Our target was a bacterial DUF2007 domain-containing protein, the name marking a domain of unknown function; the stretch modelled may be one domain of a longer protein. The binder was a minibinder of 77 residues. Everything I describe, structures and outcomes alike, came out of a computer model; nothing was measured at the bench.

Here is the target: MKLKKLVTVDSLFTAELIEKFLEEQGIPVVIKRSDMFDNPYLGSTGPRELYVNELDFETAKKLLEESKIVEDRDNLEE

And here is the binder we started from, the first reference: MSAAEIAESFREMLRTVPSLAELREIKREAERLLRKVQASSRPSELLIAIIEIFIEELKIAIPERRREMRRTGLPPQ

Modelled complex:
Amino acid sequence: MKLKKLVTVDSLFTAELIEKFLEEQGIPVVIKRSDMFDNPYLGSTGPRELYVNELDFETAKKLLEESKIVEDRDNLEE
Amino acid sequence: MSAAEIAESFREMLRTVPSLAELREIKREAERLLRKVQASSRPSELLIAIIEIFIEELKIAIPERRREMRRTGLPPQ
């Protein structure tokens, strides 16, 4: 079963929020810390990559877009 | 996952935040997001509930961190 990157977000808060939102809807999420930082890192801040099962990708993407958690042009994978 | 499990997960994450200033910034961001979601044309009740749990955990964590800083003499943050 393969994981597909859903979104990259720039804070742990946003990553955790998306994880809980999707998991409560039956979509497991894996959060990975991004390899790279351009800004000062303040402890738990910094980029996070969120992955879902490829079978859930389109559903997760739609849910995330409808939620307005992320801005259209900042973080969603095209 | 239950509300209690969600709250505990947020509480654990907030312990990793290194400074009081960052905790306060996170709370401002969470409050801004809550208002944005509540004002949308089709607000998600689930998302609102999750954000509200997070804000409640911040209301606990911020005073607790301030108390810890006074007691331990940690560097200003």
């Amino acid at each position: 079963m393969k994981l597909k990157k859903l979104v990259t977000v720039d804070s742990l808060f946003t990553a955790e929020l998306i994880e809980k939102f999707l998991e409560e809807q039956g979509i497991p999420v894996v959060i990975k810390r991004s390899d790279m930082f351009d800004n000062p890192y303040l402890g738990s801040t910094g980029p996070r990559e969120l992955y879902v099962n490829e079978l859930d990708f389109e559903t997760a993407k739609k849910l995330l877009e409808e939620s307005k958690i992320v801005e259209d042009r900042d973080n969603l994978e095209e | 996952m239950s509300a209690a499990e969600i709250a505990e997960s947020f509480r654990e994450m907030l312990r990793t935040v290194p400074s009081l200033a960052e905790l306060r910034e996170i709370k401002r961001e969470a409050e801004r997001l809550l208002r944005k979601v509540q004002a949308s044309s089709r607000p998600s009740e689930l998302l609102i509930a999750i954000i509200e749990i997070f804000i409640e955990e911040l209301k606990i964590a911020i005073p607790e961190r301030r108390r810890e800083m006074r007691r331990t003499g940690l560097p200003p943050q």

The site on the target was mostly one helix, running from Leu12 to Gln25, with Phe13, Leu17 and Phe21 as its greasy side and Glu16, Lys20 and Glu24 as its charged one. Around it lay loop residues: Leu42, Ser44 and Thr45 on one stretch, Lys68, Ile69, Glu71 and Arg73 on another. In the starting model, three binder helices covered this surface. Helix 1 put Ile6, Phe10 and Met13 along the target's helix. Helix 2 set Ala30 and Leu33 against the target's Phe13, and its Lys36 paired with the target's Glu71. Helix 3 supplied most of the grease, through Leu46, Leu47, Ile50, Ile51 and Phe54.

The first candidate was S40M + F54M, and it should bind the target more avidly than the reference. On the binder, Ser40 sat in a loop without a steady partner; Met40 lay against the target's Lys68. Phe54, in helix 3, had touched only the target's Phe13, whereas Met54 reached Phe13, Glu16 and Leu17. A long, flexible side chain probably suited that patch, though the two edits came together and can't be credited separately. Both were carried forward into a new reference.

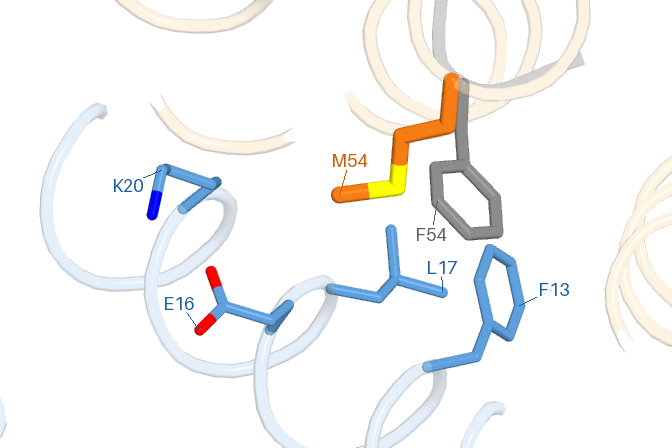
Close-up of F54M, with the old side chain in gray, the new one in orange and the target's Phe13, Glu16, Leu17 and Lys20 in blue. These views use one predicted model apiece and draw its polar contacts as dashes; the text goes by what most predictions agree on, which may be fewer bonds.

Next, on helix 1, we assessed I6N + S9E; the binder was predicted to perform like the reference. Ile6 had rested on the target's Glu24, and Asn6 instead made a hydrogen bond to Lys20 through its backbone. Ser9 had hydrogen-bonded to Lys20; Glu9 gave that up and sat near Glu16 and Glu19, an unfavorable match of like charges. Phe10 and Met54 both gained contact with Lys20, which may have offset the losses. The reference stayed put.

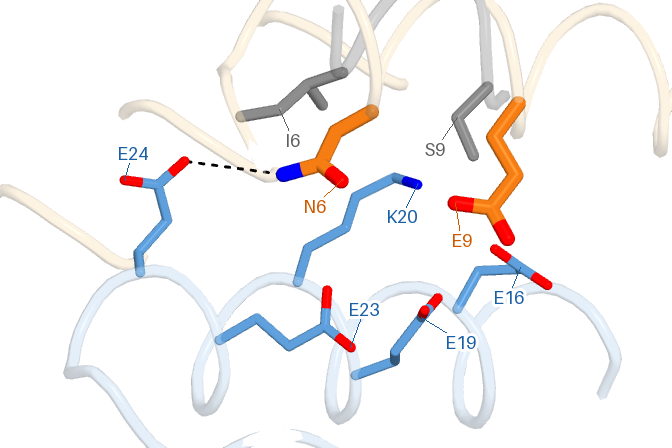
Close-up of I6N and S9E, with the target's Glu16, Glu19, Lys20, Glu23 and Glu24.

Against the reference, the P18T + L47T variant tied on predicted affinity. Pro18, in a binder loop, had only grazed the target's Gly43 and Ser44, and Thr18 had no lasting contact. Leu47, in helix 3, had covered Leu17, Phe21 and Ile69; the smaller, more polar Thr47 kept Leu17 and Ile69 but lost Phe21. Leu33 and Ile51 of the binder both picked up Phe13, perhaps making up the difference. Neither edit was kept.

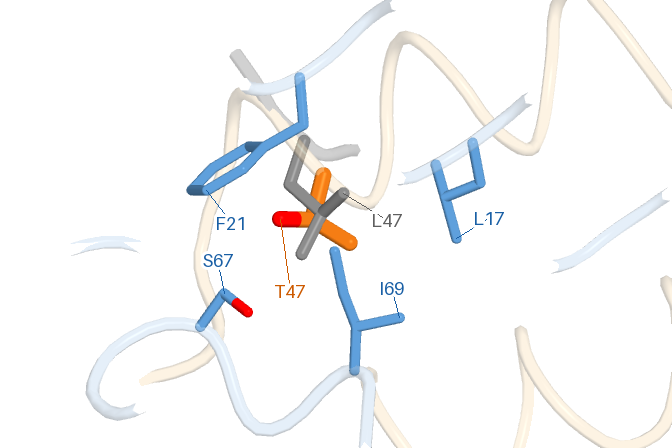
Close-up of L47T, with the target's Leu17, Phe21, Ser67 and Ile69.

Introduce I26T, in helix 2, and what you got was no predicted shift in binding. Ile26 had touched the target's Phe13, and Thr26 touched it too. Thr is smaller and more polar, but it still has a methyl group to offer an aromatic ring, which may be why so little changed. The reference kept its Ile.

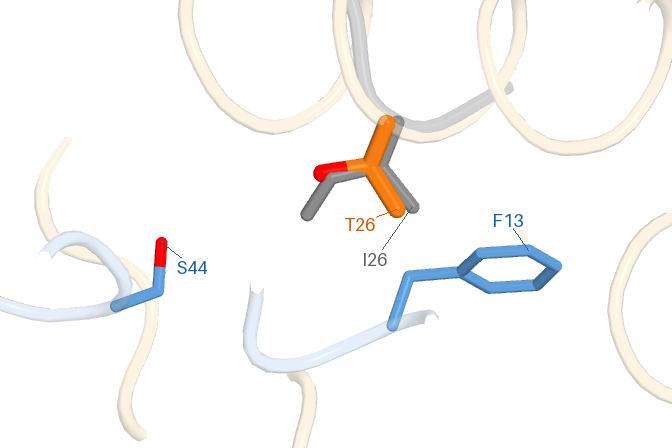
Close-up of I26T, with the target's Phe13 and Ser44.

Then came the V17I + A30R variant. The verdict: a severely impaired binder, by prediction. In the reference, Val17 had only brushed the target's Ser44, while Ala30, in helix 2, sat directly against Phe13. With both edits in place the model no longer settled on a reliable arrangement, so there were no new contacts to read. A long, charged Arg beside Phe13 is a plausible culprit, but the pair was tested together. Both edits were dropped.

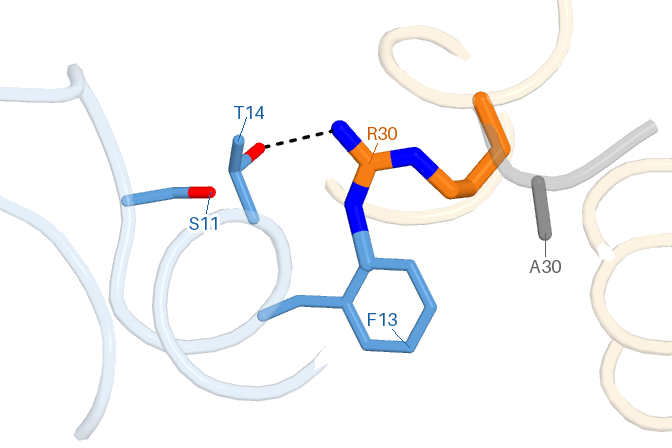
Close-up of A30R, with the target's Ser11, Phe13 and Thr14.

With E22K, the predicted hold of the binder on the target was unchanged. Glu22, near the start of helix 2, had hydrogen-bonded to the target's Ser44; Lys22 lost that bond and lay against Thr45 instead. Nearby, Glu29 let go of Phe13 and Thr14, while Leu33 and Ile51 gained Phe13. One modest polar contact had apparently been traded for another, and the reference stood.

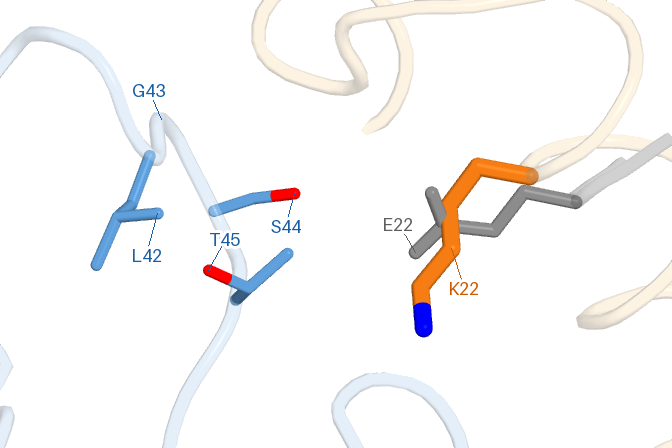
Close-up of E22K, with the target's Leu42, Gly43, Ser44 and Thr45.

The A30G candidate changed that same helix 2 position facing Phe13, and it should bind the target more avidly than the reference. Ala30 had pressed on Phe13; Gly30, with no side chain, hardly met it. Around it, Leu33 gained Phe13, Ile26 gained Leu12, and Arg32 formed a salt bridge with the target's Glu71, although Glu29 lost its hydrogen bonds to Ser11 and Thr14. My inference is that less bulk here let the neighbors sit better. A30G was carried forward, joining S40M and F54M in the reference.

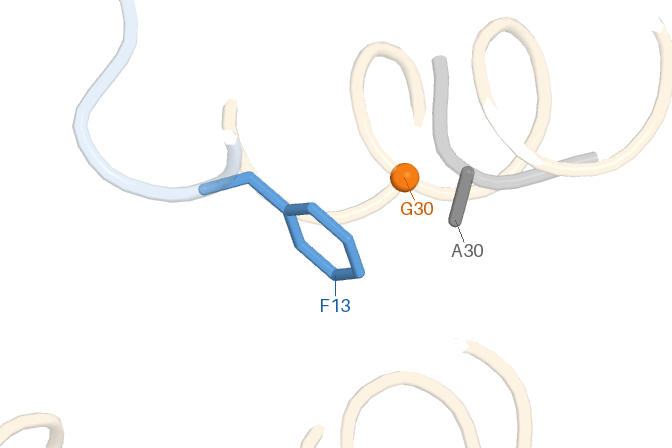
Close-up of A30G, with the target's Phe13.

We assessed I26V; the binder was predicted to perform like the reference. Ile26 touched the target's Leu12 and Phe13, and Val26 touched the same two. Val is just one methylene shorter and equally greasy, so a tie is easy to accept. The Ile stayed.

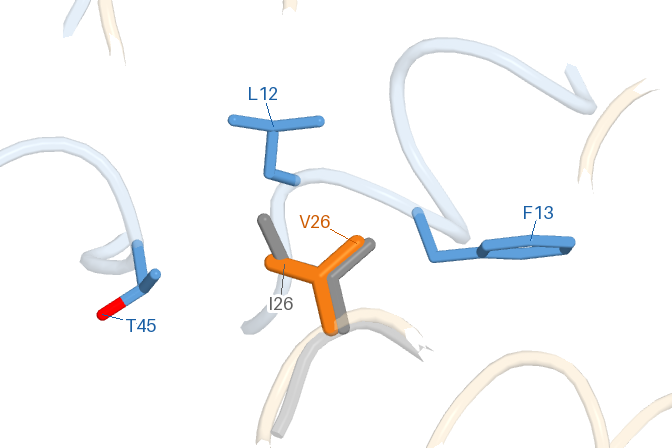
Close-up of I26V, with the target's Leu12, Phe13 and Thr45.

Against the reference, the K36L + L46E variant lost heavily on predicted affinity. Lys36, in helix 2, had made a salt bridge with the target's Glu71 and a hydrogen bond to the backbone of Lys68; Leu36 merely skimmed Lys68 and Ile69. Leu46, in helix 3, had covered Phe21, Glu24 and Gln25; Glu46 kept a hydrogen bond to Gln25 but sat close to Glu24, like charge facing like. The likely reason is charge misplaced at both ends, though the model can't say which edit cost more. Neither was kept.

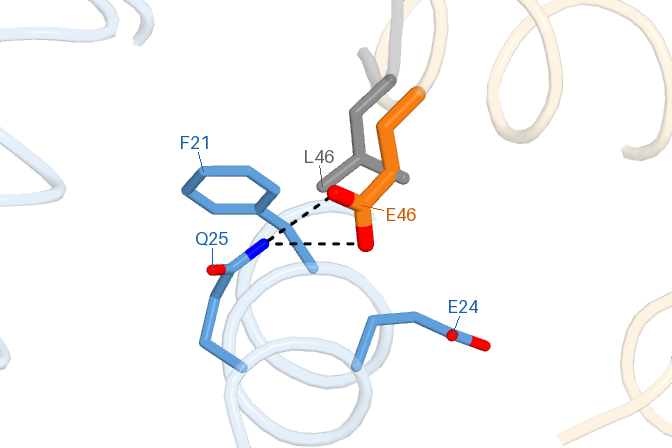
Close-up of L46E, with the target's Phe21, Glu24 and Gln25.

Introduce T16I, at the end of helix 1, and what you got was no predicted shift in binding. Thr16 had just skimmed the target's Ser44, and Ile16 had no steady contact at all. A position so far from the target had little to lose. Thr16 remained.

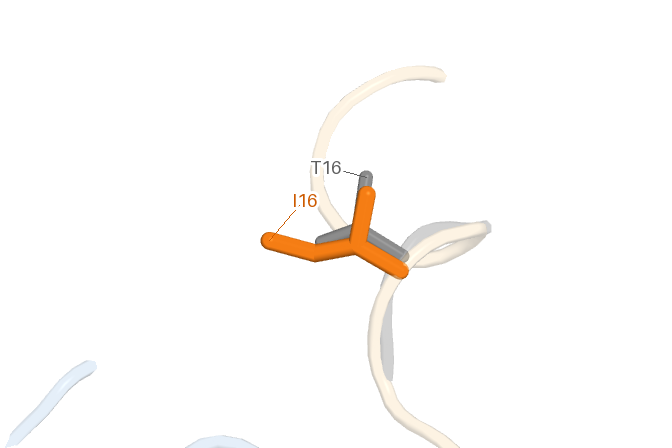
Close-up of T16I, where no target residue is close enough to be drawn.

Next was the E29I variant, in helix 2. The verdict: an equivalent binder, by prediction. Glu29 had formed a salt bridge with the target's Arg73; Ile29 gave that up and leaned on Ser11. Arg32 also lost its salt bridge with Glu71, while Phe10 gained Leu12. That two salt bridges could go without a predicted penalty suggests they counted for little here, perhaps because such pairs are often exposed to water. The reference was unchanged.

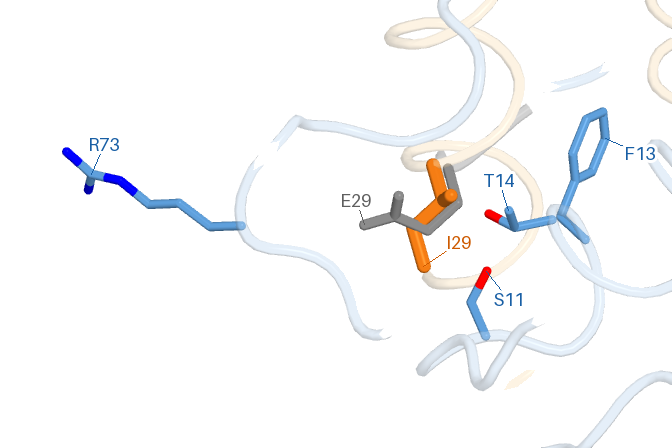
Close-up of E29I, with the target's Ser11, Phe13, Thr14 and Arg73.

With M54Q, the predicted hold of the binder on the target was unchanged. Met54 had covered Phe13, Glu16 and Leu17. Gln54 still touched Phe13 and Glu16, and its side chain hydrogen-bonded to the backbone of Phe13 and Leu17. Gln is about as long as Met, so it could probably reach the same patch, exchanging some grease for polar bonds. Met54 was retained.

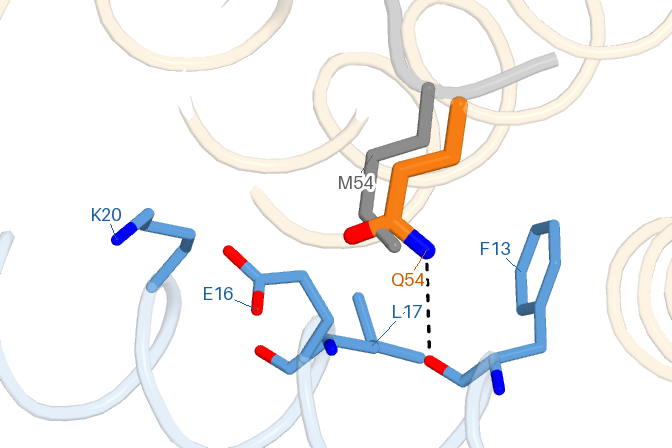
Close-up of M54Q, with the target's Phe13, Glu16, Leu17 and Lys20.

The I6K candidate, back on helix 1, should bind the target just as the reference does. Ile6 had rested on the target's Lys20 and Glu24. Lys6 kept Lys20 and added a salt bridge with Glu24, while the binder's Met1 lost Glu23 and its backbone hydrogen bond to Glu24. The new charge pair may simply have balanced what Met1 gave up. Ile6 stayed.

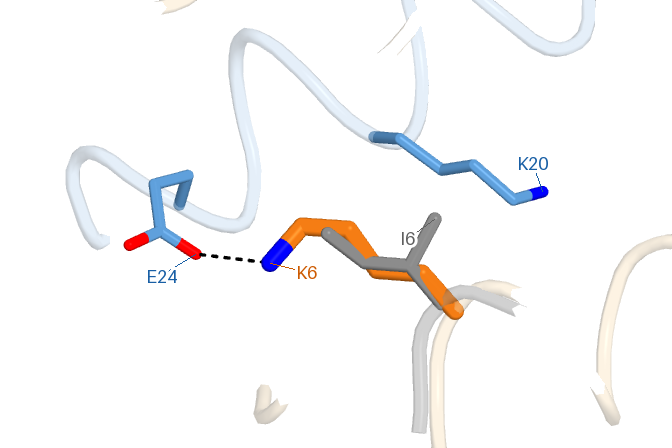
Close-up of I6K, with the target's Lys20 and Glu24.

We assessed G30D + M54N; the binder was predicted to underperform the reference by a wide margin. Gly30 had hardly met Phe13, and Asp30 had no steady contact. Met54 had covered Phe13, Glu16 and Leu17, and Asn54 held none of them. Asn is shorter than Met or Gln, which may explain the lost reach, but the pair can't be separated. Both edits were set aside.

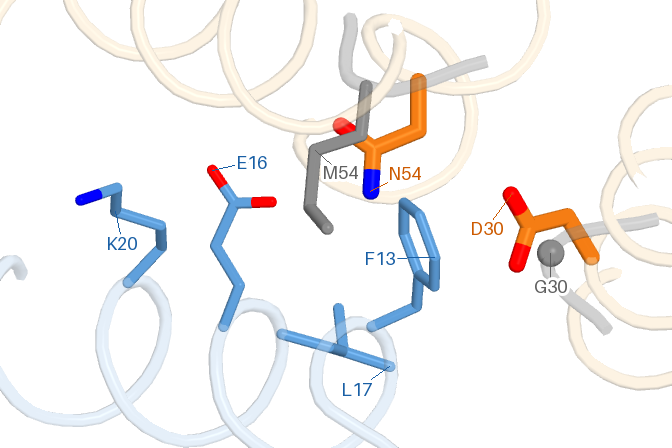
Close-up of M54N and G30D, with the target's Phe13, Glu16, Leu17 and Lys20.

Against the reference, the G30W variant, a single edit, lost heavily on predicted affinity. Where Gly30 had hardly met Phe13, Trp30 pressed on both Phe13 and Leu17. Yet the whole binder moved in the model, and Met1 and Ile6 lost their contacts with Glu23 and Glu24. The large ring system was probably too bulky for this spot, so its own contacts came at the expense of others. Gly30 stayed.

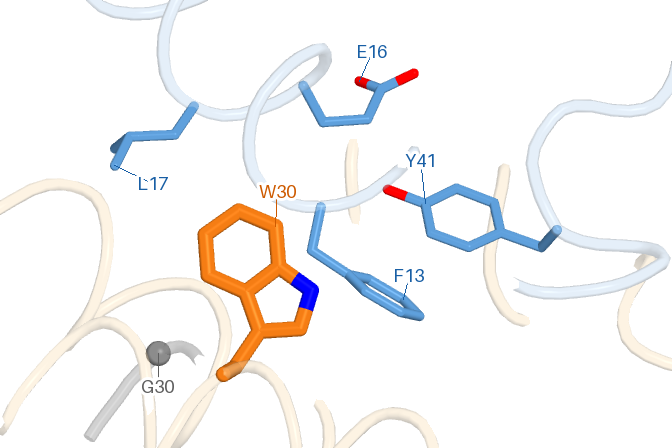
Close-up of G30W, with the target's Phe13, Glu16, Leu17 and Tyr41.

Introduce L46V + M54R, both in helix 3, and what you got was a steep predicted decline in binding. Leu46 had covered Phe21, Glu24 and Gln25, and Met54 had covered Phe13, Glu16 and Leu17. The model gave no dependable placement for the mutant, so its contacts can't be compared. Arg's charge may have sat poorly among the greasy residues, but Val46 could share the blame. The reference held.

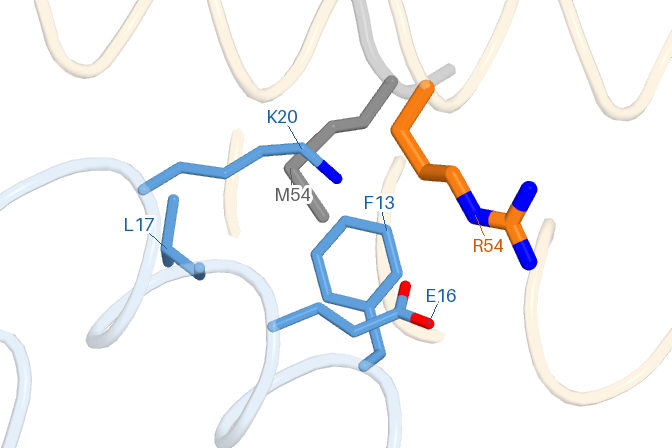
Close-up of M54R, with the target's Phe13, Glu16, Leu17 and Lys20.

Then came the E22W variant. The verdict: an equivalent binder, by prediction. Glu22 had hydrogen-bonded to the target's Ser44; Trp22 spread over Asp38, Gly43 and Ser44, and Ile26 gained Ser44. The contacts don't clearly say why that broader coverage brought no gain. Glu22 was kept.

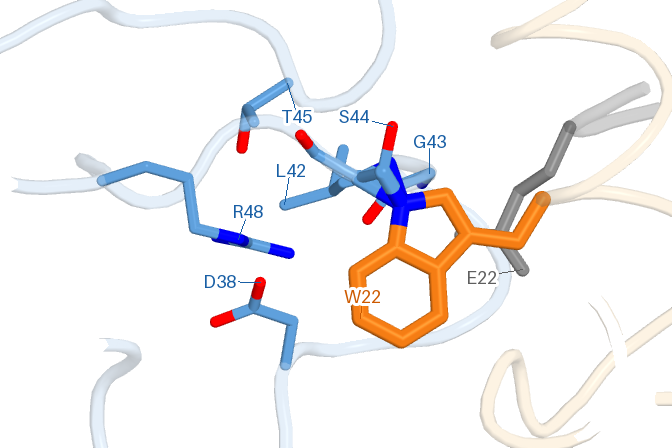
Close-up of E22W, with the target's Asp38, Leu42, Gly43, Ser44, Thr45 and Arg48.

That was the last candidate, so the best design was the start plus S40M, F54M and A30G, predicted to bind far better than the starting binder: MSAAEIAESFREMLRTVPSLAELREIKREGERLLRKVQAMSRPSELLIAIIEIMIEELKIAIPERRREMRRTGLPPQ

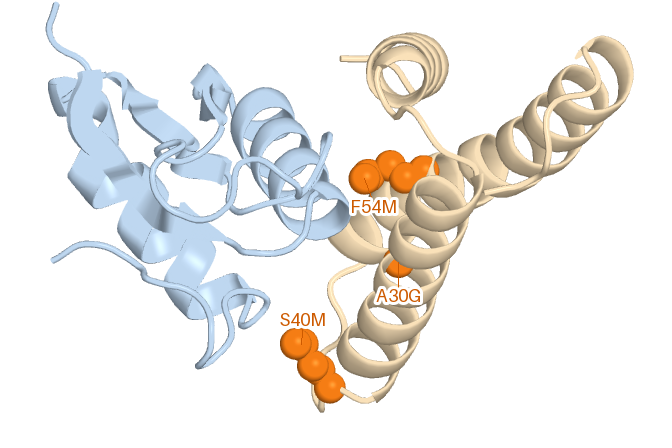
The whole final complex, target in pale blue and binder in pale orange, with the side chains that differ from the start as orange spheres.

So what does this target want from a binder? The predictions favor a greasy helix 3 laid along Phe13, Leu17 and Phe21, with Leu46, Leu47, Ile50, Ile51 and Met54 carrying it. At position 54 they favor a long, flexible, uncharged side chain: Met and Gln came out level, while Asn and Arg appeared only in failing pairs. Leu46 looks worth keeping, since both of its replacements were in failing pairs too. Position 47 seems more forgiving, as Thr was tolerated alongside P18T.

Position 30, facing Phe13, favors next to nothing: Gly beat Ala, Trp alone was badly worse, and Arg and Asp both failed in company. Position 26 needs only something modest that can touch Phe13; Ile, Val and Thr all served. Lys36 matches Glu71 and the Lys68 backbone and is best left alone, though its one replacement came with L46E. Positions 6, 22 and 29 accepted quite different side chains, so they are poor places to look for large gains. Above all, avoid bulk at position 30, and be wary of putting negative charge beside Glu24.